The binder covers a patch of a TLDc domain-containing protein where several strands meet a glycine-rich loop. Aromatic and aliphatic side chains make up much of this surface, with charged residues around its edges. All structures and binding outcomes here are predictions from a computational model, not measurements.

Target sequence: MLRSSLPAPAQPTLPQLGPHLPPRLTQQPWHLLYCTARDGFSLRSLYRRGGQPGSPTLLLIRDTEAQAFGAFSASAIHRSNGFYGTGETFLFSFSPELKVFRWTGRNNFFLKGDVDLLMIGGGSGRFGLWLDGDLNHGGSHPCETFDNETLSSREEFCVQDLEMWGLA

Starting binder, a 70-residue minibinder: DARLERQLREARDGIRLLEEANARYRRDPTRRNLKKVKLHQAWLIYHAMPEPPPRIRRLIEEAFERVARN

Folding the sequences together gives this model.
């Protein structure tokens, strides 16, 4: 492995998430696949840097109000024709303590990738987490998939930094 | 049919939110308000549209037509 990580605002959060990952993943090195500081702000670029199909992915976000949150997916984040993913998907936030919002079993709306919109978790017209195509804005609302709280301090947020981590 | 009833509730909730976002956009046509209309359209497409029952498909299509007229 040529490098393990870059200096990034989400780096302290990665170790805290370890206990919440599926047990099969806890001993594997995570690699930074995409970050806005290095790669710019583009959802299309994020999709291009995605890991191999089936590779677990962590999405880490810090907004302009210094709130940190994100999602874990057991598979790569990619464009899709419908919702995909598994019940191992979860949302998380730091306020300042880590909260993990796991699958409720009420629906299967885990991930959906569109050209200009990434969506994670859903129900009743709301998304647990969404990001626009230029990765400048997003939002979070409680949703049936995860019974999550709003992940940021506000339902709509401006992205300061975003990182996507995967397993090699 | 519990599955159909749930699908109908999801569609109606999504349509209500879409129409509210559209009304805000008509009153104040900012880029932010347009993104909210698009967000709620995307929800309906991805949660309800892949194989919606004909009645639900018709409700969603009618809502999209009302938004497009604006």
């Amino acid at each position: 492995m040529l490098r393990s990580s870059l200096p990034a605002p989400a780096q302290p959060t990665l170790p805290q998430l370890g206990p919440h990952l599926p047990p099969r993943l806890t001993q594997q090195p995570w690699h930074l696949l995409y970050c806005t500081a290095r790669d710019g702000f583009s959802l299309r670029s994020l999709y291009r840097r995605g890991g191999q199909p089936g590779s677990p992915t962590l999405l880490l976000i810090r907004d302009t109000e210094a709130q940190a949150f994100g999602a874990f997916s057991a598979s790569a984040i990619h464009r899709s024709n419908g919702f995909y993913g598994t019940g191992e998907t979860f949302l998380f936030s730091f306020s300042p303590e880590l909260k993990v919002f796991r699958w409720t079993g009420r629906n299967n709306f885990f991930l959906k990738g569109d050209v200009d919109l990434l969506m994670i978790g859903g129900g009743s017209g709301r998304f647990g987490l969404w990001l626009d195509g230029d990765l400048n804005h997003g939002g979070s609302h409680p949703c049936e998939t995860f019974d999550n709280e709003t992940l940021s301090s506000r339902e709509e947020f401006c992205v300061q930094d975003l990182e996507m981590w995967g397993l090699a | 049919d519990a599955r159909l009833e749930r699908q109908l509730r999801e569609a109606r909730d999504g349509i209500r939110l879409l129409e509210e976002a559209n009304a805000r956009y008509r009153r104040d046509p900012t880029r932010r308000n347009l993104k909210k209309v698009k967000l709620h359209q995307a929800w309906l497409i991805y949660h309800a549209m892949p194989e919606p029952p004909p009645r639900i498909r018709r409700l969603i299509e009618e809502a999209f037509e009302r938004v497009a007229r604006n």

In the starting design, the binder's first helix runs along the target loop G123 to R126, touching it with E10, D13 and L17. On the second helix, R32 and K36 form salt bridges with target E156, and K35 forms one with D132. Binder L39 rests against target L117, F127 and W130, while W43 lies over the loop and F127. Further along, binder Y46 meets target K112 and D114, and H47 meets F83, F109 and F127. Mutations are always in the binder, and each trial is compared with the running best, initially this design.

Trial 1 changes K to R at position 36 and L to W at position 39. Predicted affinity decreases, and both mutations are dropped. The model cannot place this binder with confidence, so there are no new contacts to read. Arginine keeps the charge that pairs with target E156, whereas tryptophan puts a much larger group between L117, F127 and W130. Crowding is plausible, though the two effects are not separated.

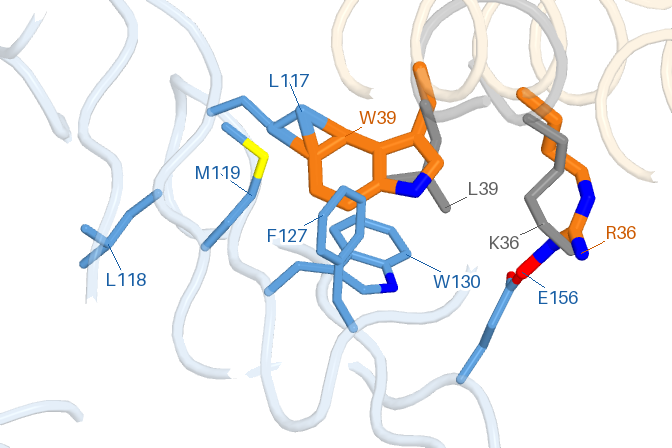
Mutations K to R at 36 and L to W at 39 near target L117, F127, W130 and E156, with old side chains gray, new ones orange and target residues blue. Only one of the repeated predictions is pictured each time, with dashes for its possible hydrogen bonds; the discussion ignores those that don't recur across predictions.

Trial 2 combines E to T at position 10, L to F at position 39 and W to Q at position 43. Predicted binding is weaker, so the starting design stays. No reliable pose emerges. The mutations disturb a hydrogen bond to the backbone of target S124, enlarge the side chain beside W130, and replace the ring over G123 to G125 with a polar amide. Any of these could contribute.

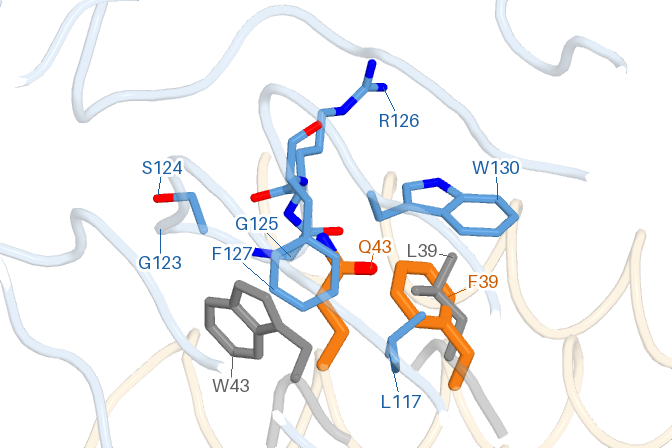
Mutations W to Q at 43 and L to F at 39, with target L117, G123 to F127 and W130.

Trial 3 makes R to F at position 6 and W to F at position 43. Predicted affinity increases, and this design becomes the running best. Binder F43 keeps the contacts with target G123, G125 and F127 but gives up S124, and binder H47 loses touch with F83. Position 6, previously without a steady contact, now grazes target R106 and E144. Glycines leave the backbone exposed for a flat ring to lie against, and the smaller ring may fit more easily, but the gain belongs to the pair.

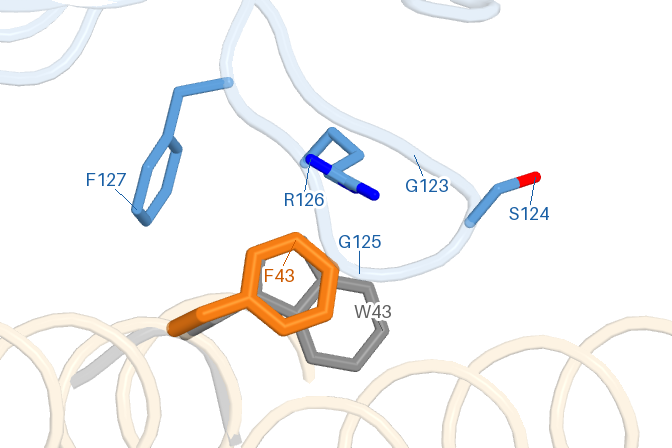
Mutation W to F at 43 beside target G123, S124, G125, R126 and F127.

Trial 4 changes F to R at position 43. On its own this makes predicted binding weaker, and F43 is retained. The binder's placement becomes uncertain. A flexible, charged side chain is probably a poor substitute for a ring against the target's glycines and F127, especially with the positive R126 nearby.

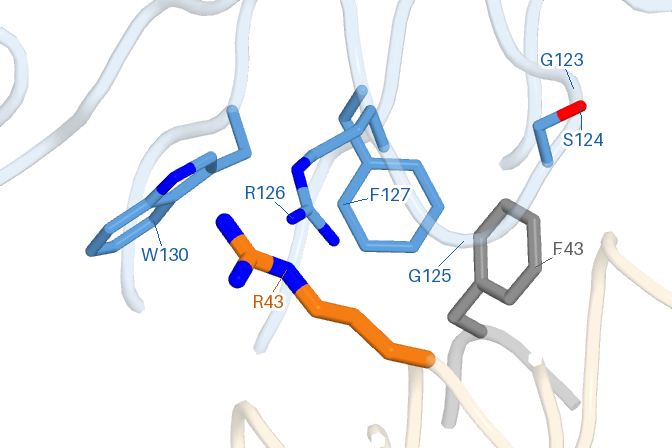
Mutation F to R at 43, with target G123 to F127 and W130.

In trial 5, R to N at position 32 comes with K to A at position 36. Predicted affinity decreases sharply, and neither is kept. Both original residues form salt bridges with target E156, and both replacements are shorter and uncharged. The model finds no convincing arrangement, which suggests that this end of the helix depends on reaching E156.

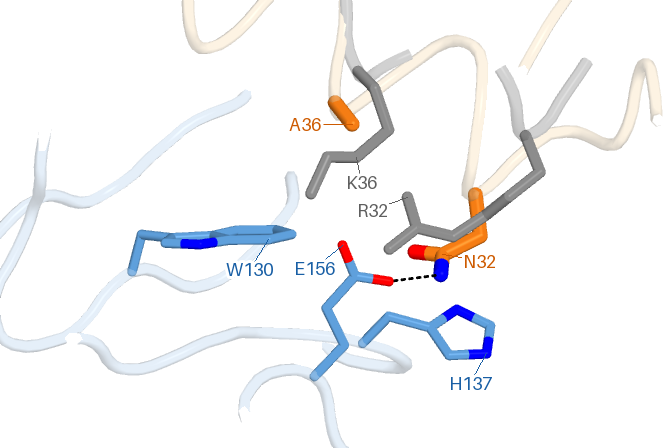
Mutations R to N at 32 and K to A at 36 near target W130, H137 and E156.

Trial 6 changes E to D at position 10. Predicted affinity is essentially unchanged, so the running best keeps E10. The shorter aspartate loses contact with target G123 but still hydrogen bonds to the backbone of S124 and still sits near the like charge of E144. The G123 contact from this position therefore seems dispensable.

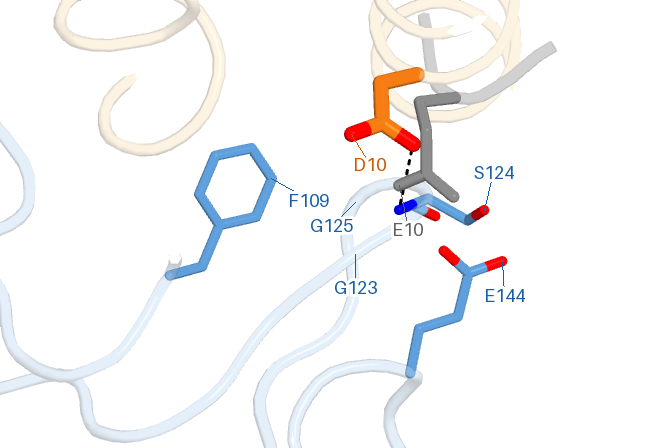
Mutation E to D at 10, with target F109, G123, S124, G125 and E144.

Trial 7 pairs R to S at position 32 with K to V at position 36. Predicted binding is much weaker, and the pair is discarded. As in trial 5, both salt bridge partners of target E156 are gone and the pose is unresolved. Valine is also a poor helix former. Neither trial distinguishes the loss of charge from the loss of length.

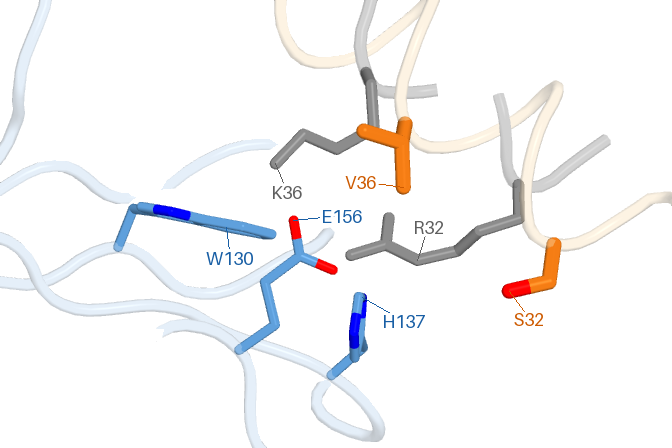
Mutations K to V at 36 and R to S at 32 near target W130, H137 and E156.

Trial 8 makes K to N at position 36 and A to S at position 42. Predicted affinity decreases, leaving the running best in place. Again the model gives no dependable pose. Binder R32 remains available to target E156, but asparagine may be too short to replace the lysine's contact. Serine also adds a polar group where alanine brushes target L117, so the cause is ambiguous.

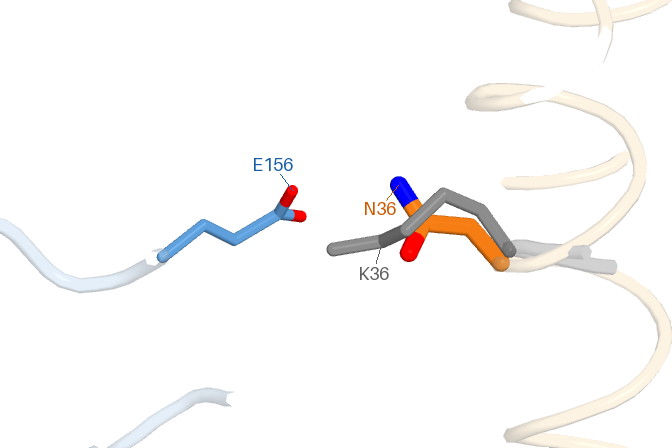
Mutation K to N at 36 beside target E156.

Trial 9 brings D to Y at position 13, F to V at position 43 and Y to W at position 46. The result is much weaker predicted binding, and all are dropped. With no trustworthy pose, only the old contacts offer clues. Valine removes the ring over the glycine-rich loop, and tyrosine adds bulk beside target S124. Tryptophan lacks the hydroxyl of Y46, which hydrogen bonds to target D114 and lies against K112 and M119.

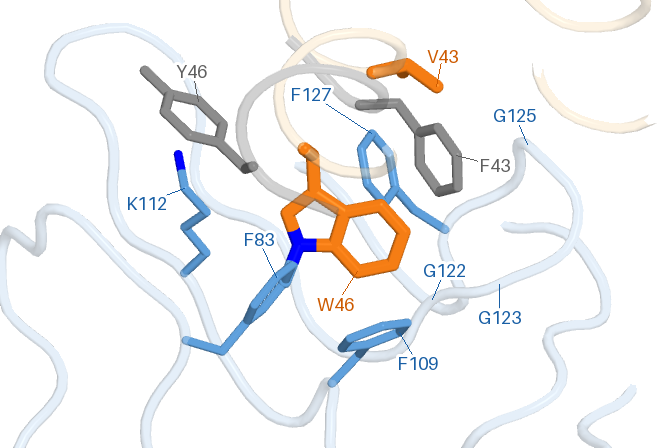
Mutations Y to W at 46 and F to V at 43, with target F83, F109, K112, G122, G123, G125 and F127.

Trial 10 changes P to A at position 52. Predicted affinity increases greatly, and A52 joins F6 and F43 in the running best. This residue lies in a binder loop and makes no steady target contact before or after, so contacts do not explain the result. Removing a proline from a proline-rich stretch might let the backbone settle differently, but that is conjecture.

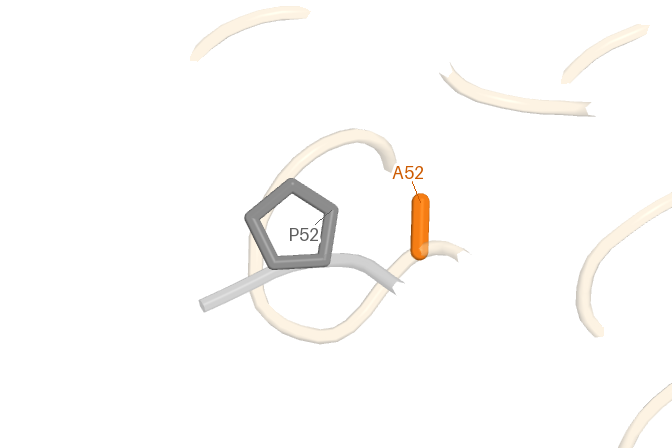
Mutation P to A at 52, with no target residue close enough to be drawn.

Trial 11 changes H to T at position 47. Predicted binding stays about level, and H47 is retained. In the running best, histidine touches target F109. Threonine touches both F109 and F83, and binder F43 gains a contact with R126. These additions bring no evident benefit, suggesting that this aromatic edge of the site tolerates either residue.

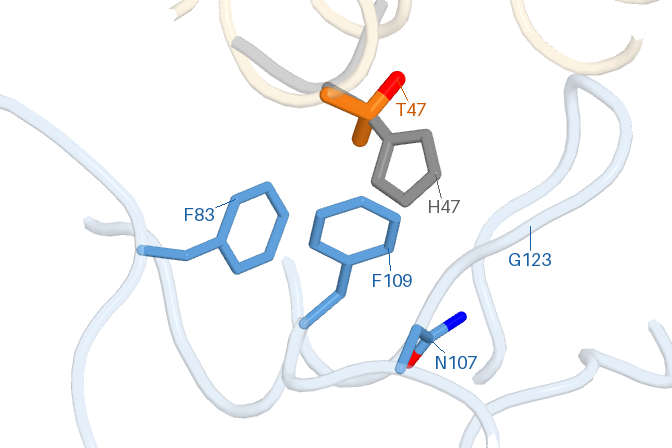
Mutation H to T at 47 near target F83, N107, F109 and G123.

Trial 12 changes L to Y at position 39. Predicted affinity decreases, so leucine stays. Tyrosine keeps the contacts with target F127 and W130, trades L117 for R126, and hydrogen bonds to the backbone of F127. Elsewhere, binder K36 no longer lies closely against E156, and Y46 loses both its contact and its hydrogen bond with D114. The larger ring may shift the helix at a cost to other positions, which would also fit the aromatic substitutions in trials 1 and 2.

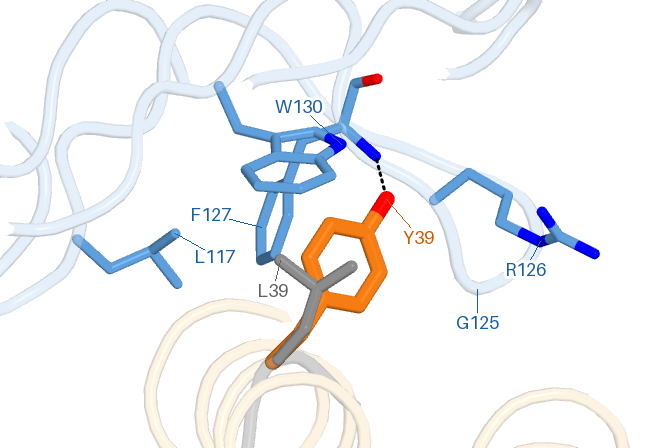
Mutation L to Y at 39, with target L117, G125, R126, F127 and W130.

Trial 13 combines K to R at position 35, K to M at position 36 and V to I at position 37. Predicted binding is weaker, and the set is not adopted. Binder R35 lies against target W130 and H137 without the former salt bridge to D132. M36 still touches E156 but cannot pair with its charge, and position 37 remains clear of the target. Binder H47 regains F83 and F127, but the new contacts may not make up for the lost salt bridges.

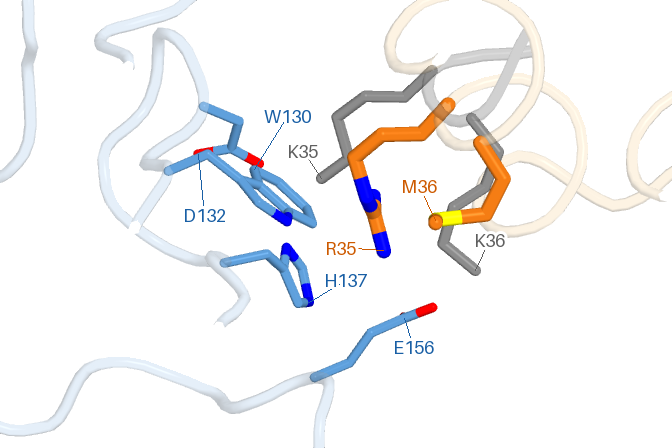
Mutations K to R at 35 and K to M at 36 near target W130, D132, H137 and E156.

Trial 14 makes E to Q at position 10 and L to V at position 39. Predicted affinity decreases steeply, and the running best is unchanged. Glutamine keeps the hydrogen bond to target S124 and removes the like-charge pairing with E144, while losing G123. Valine touches the same target residues as leucine. Binder K35 even gains W130, and H47 gains F83 and F127, so the contacts do not account for the drop.

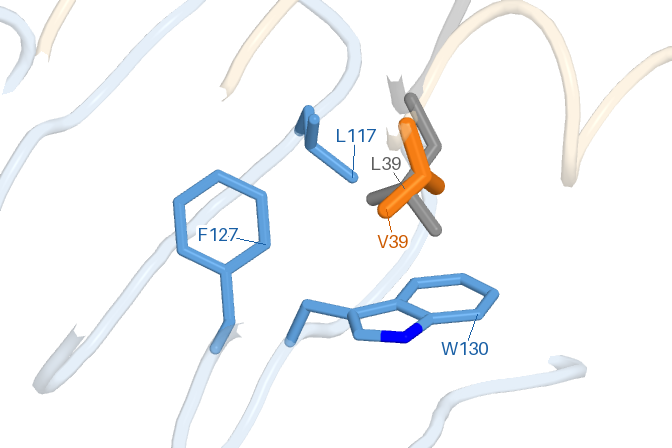
Mutation L to V at 39 against target L117, F127 and W130.

Trial 15 changes L to T at position 17, K to I at position 35 and H to T at position 47. Predicted binding is far weaker, and none is carried forward. Binder T17 keeps target G125 but no longer reaches R126, and I35 only skims D132 where lysine formed a salt bridge. T47 touches F83 and F109 as it does in trial 11, where it is neutral alone. That points toward position 17, position 35 or both.

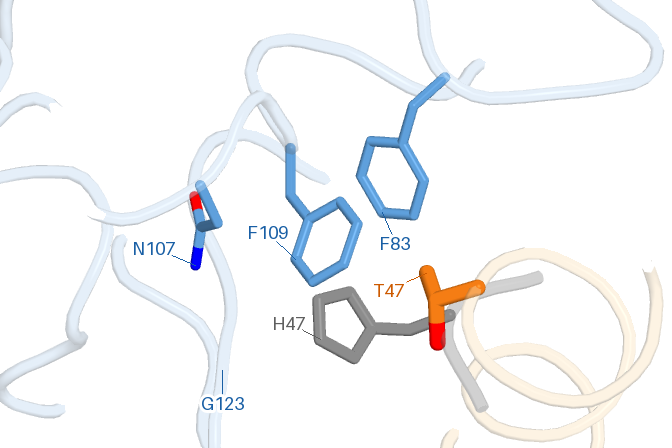
Mutation H to T at 47, with target F83, N107, F109 and G123.

Trial 16 combines K to R at position 35, K to M at position 36 and L to V at position 39. Predicted affinity increases, and all three enter the running best. Binder R35 lies against target W130, D132 and H137, M36 touches W130 as well as E156, and V39 keeps F127 and W130 while letting go of L117. Each of these mutations appears in a design with weaker predicted binding in trial 13 or 14, so context matters. The smaller valine may let the long arginine and methionine close around W130, although the comparison with trial 13 also involves position 37.

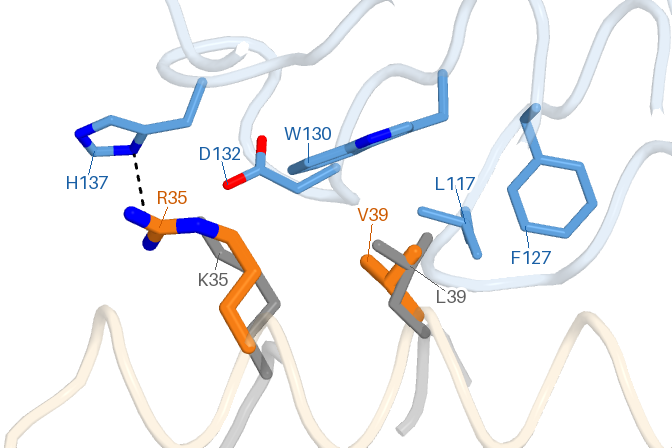
Mutations L to V at 39 and K to R at 35, with target L117, F127, W130, D132 and H137.

The design from trial 16 is the overall best, with a confidently modelled interface and much stronger predicted binding than the start. It carries F6, R35, M36, V39, F43 and A52.

Final binder: DARLEFQLREARDGIRLLEEANARYRRDPTRRNLRMVKVHQAFLIYHAMPEAPPRIRRLIEEAFERVARN

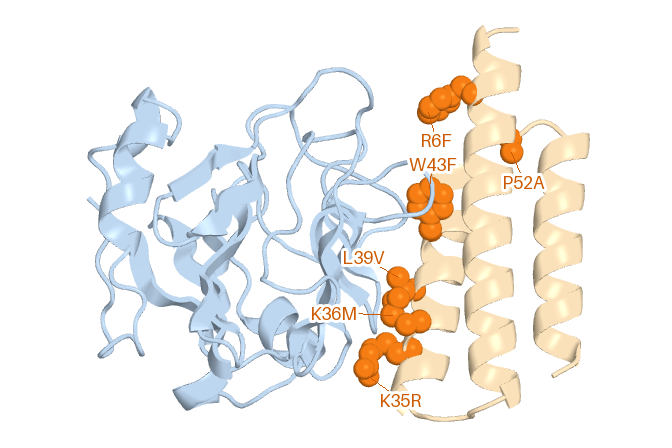
The whole final complex, with the target pale blue, the binder pale orange and the side chains that differ from the start as orange spheres.

For this target, the predictions favor a helix that presents an aromatic ring at binder position 43 to target G123, G125 and F127, and a modest aliphatic residue at 39 to F127 and W130. They favor long side chains at 32, 35 and 36: R32 keeps a salt bridge with target E156, while R35 and M36 surround W130 when accompanied by V39. The best design also retains Y46 for its hydrogen bond to target D114, L17 against G125 and R126, and an acidic residue at 10 bonding to the S124 backbone, though their individual importance is not established. Position 47 accepts histidine or threonine, and alanine is strongly preferred to proline at 52, away from the interface. The predictions argue against aromatic bulk at 39, loss of the ring at 43, and shortening both side chains that reach E156.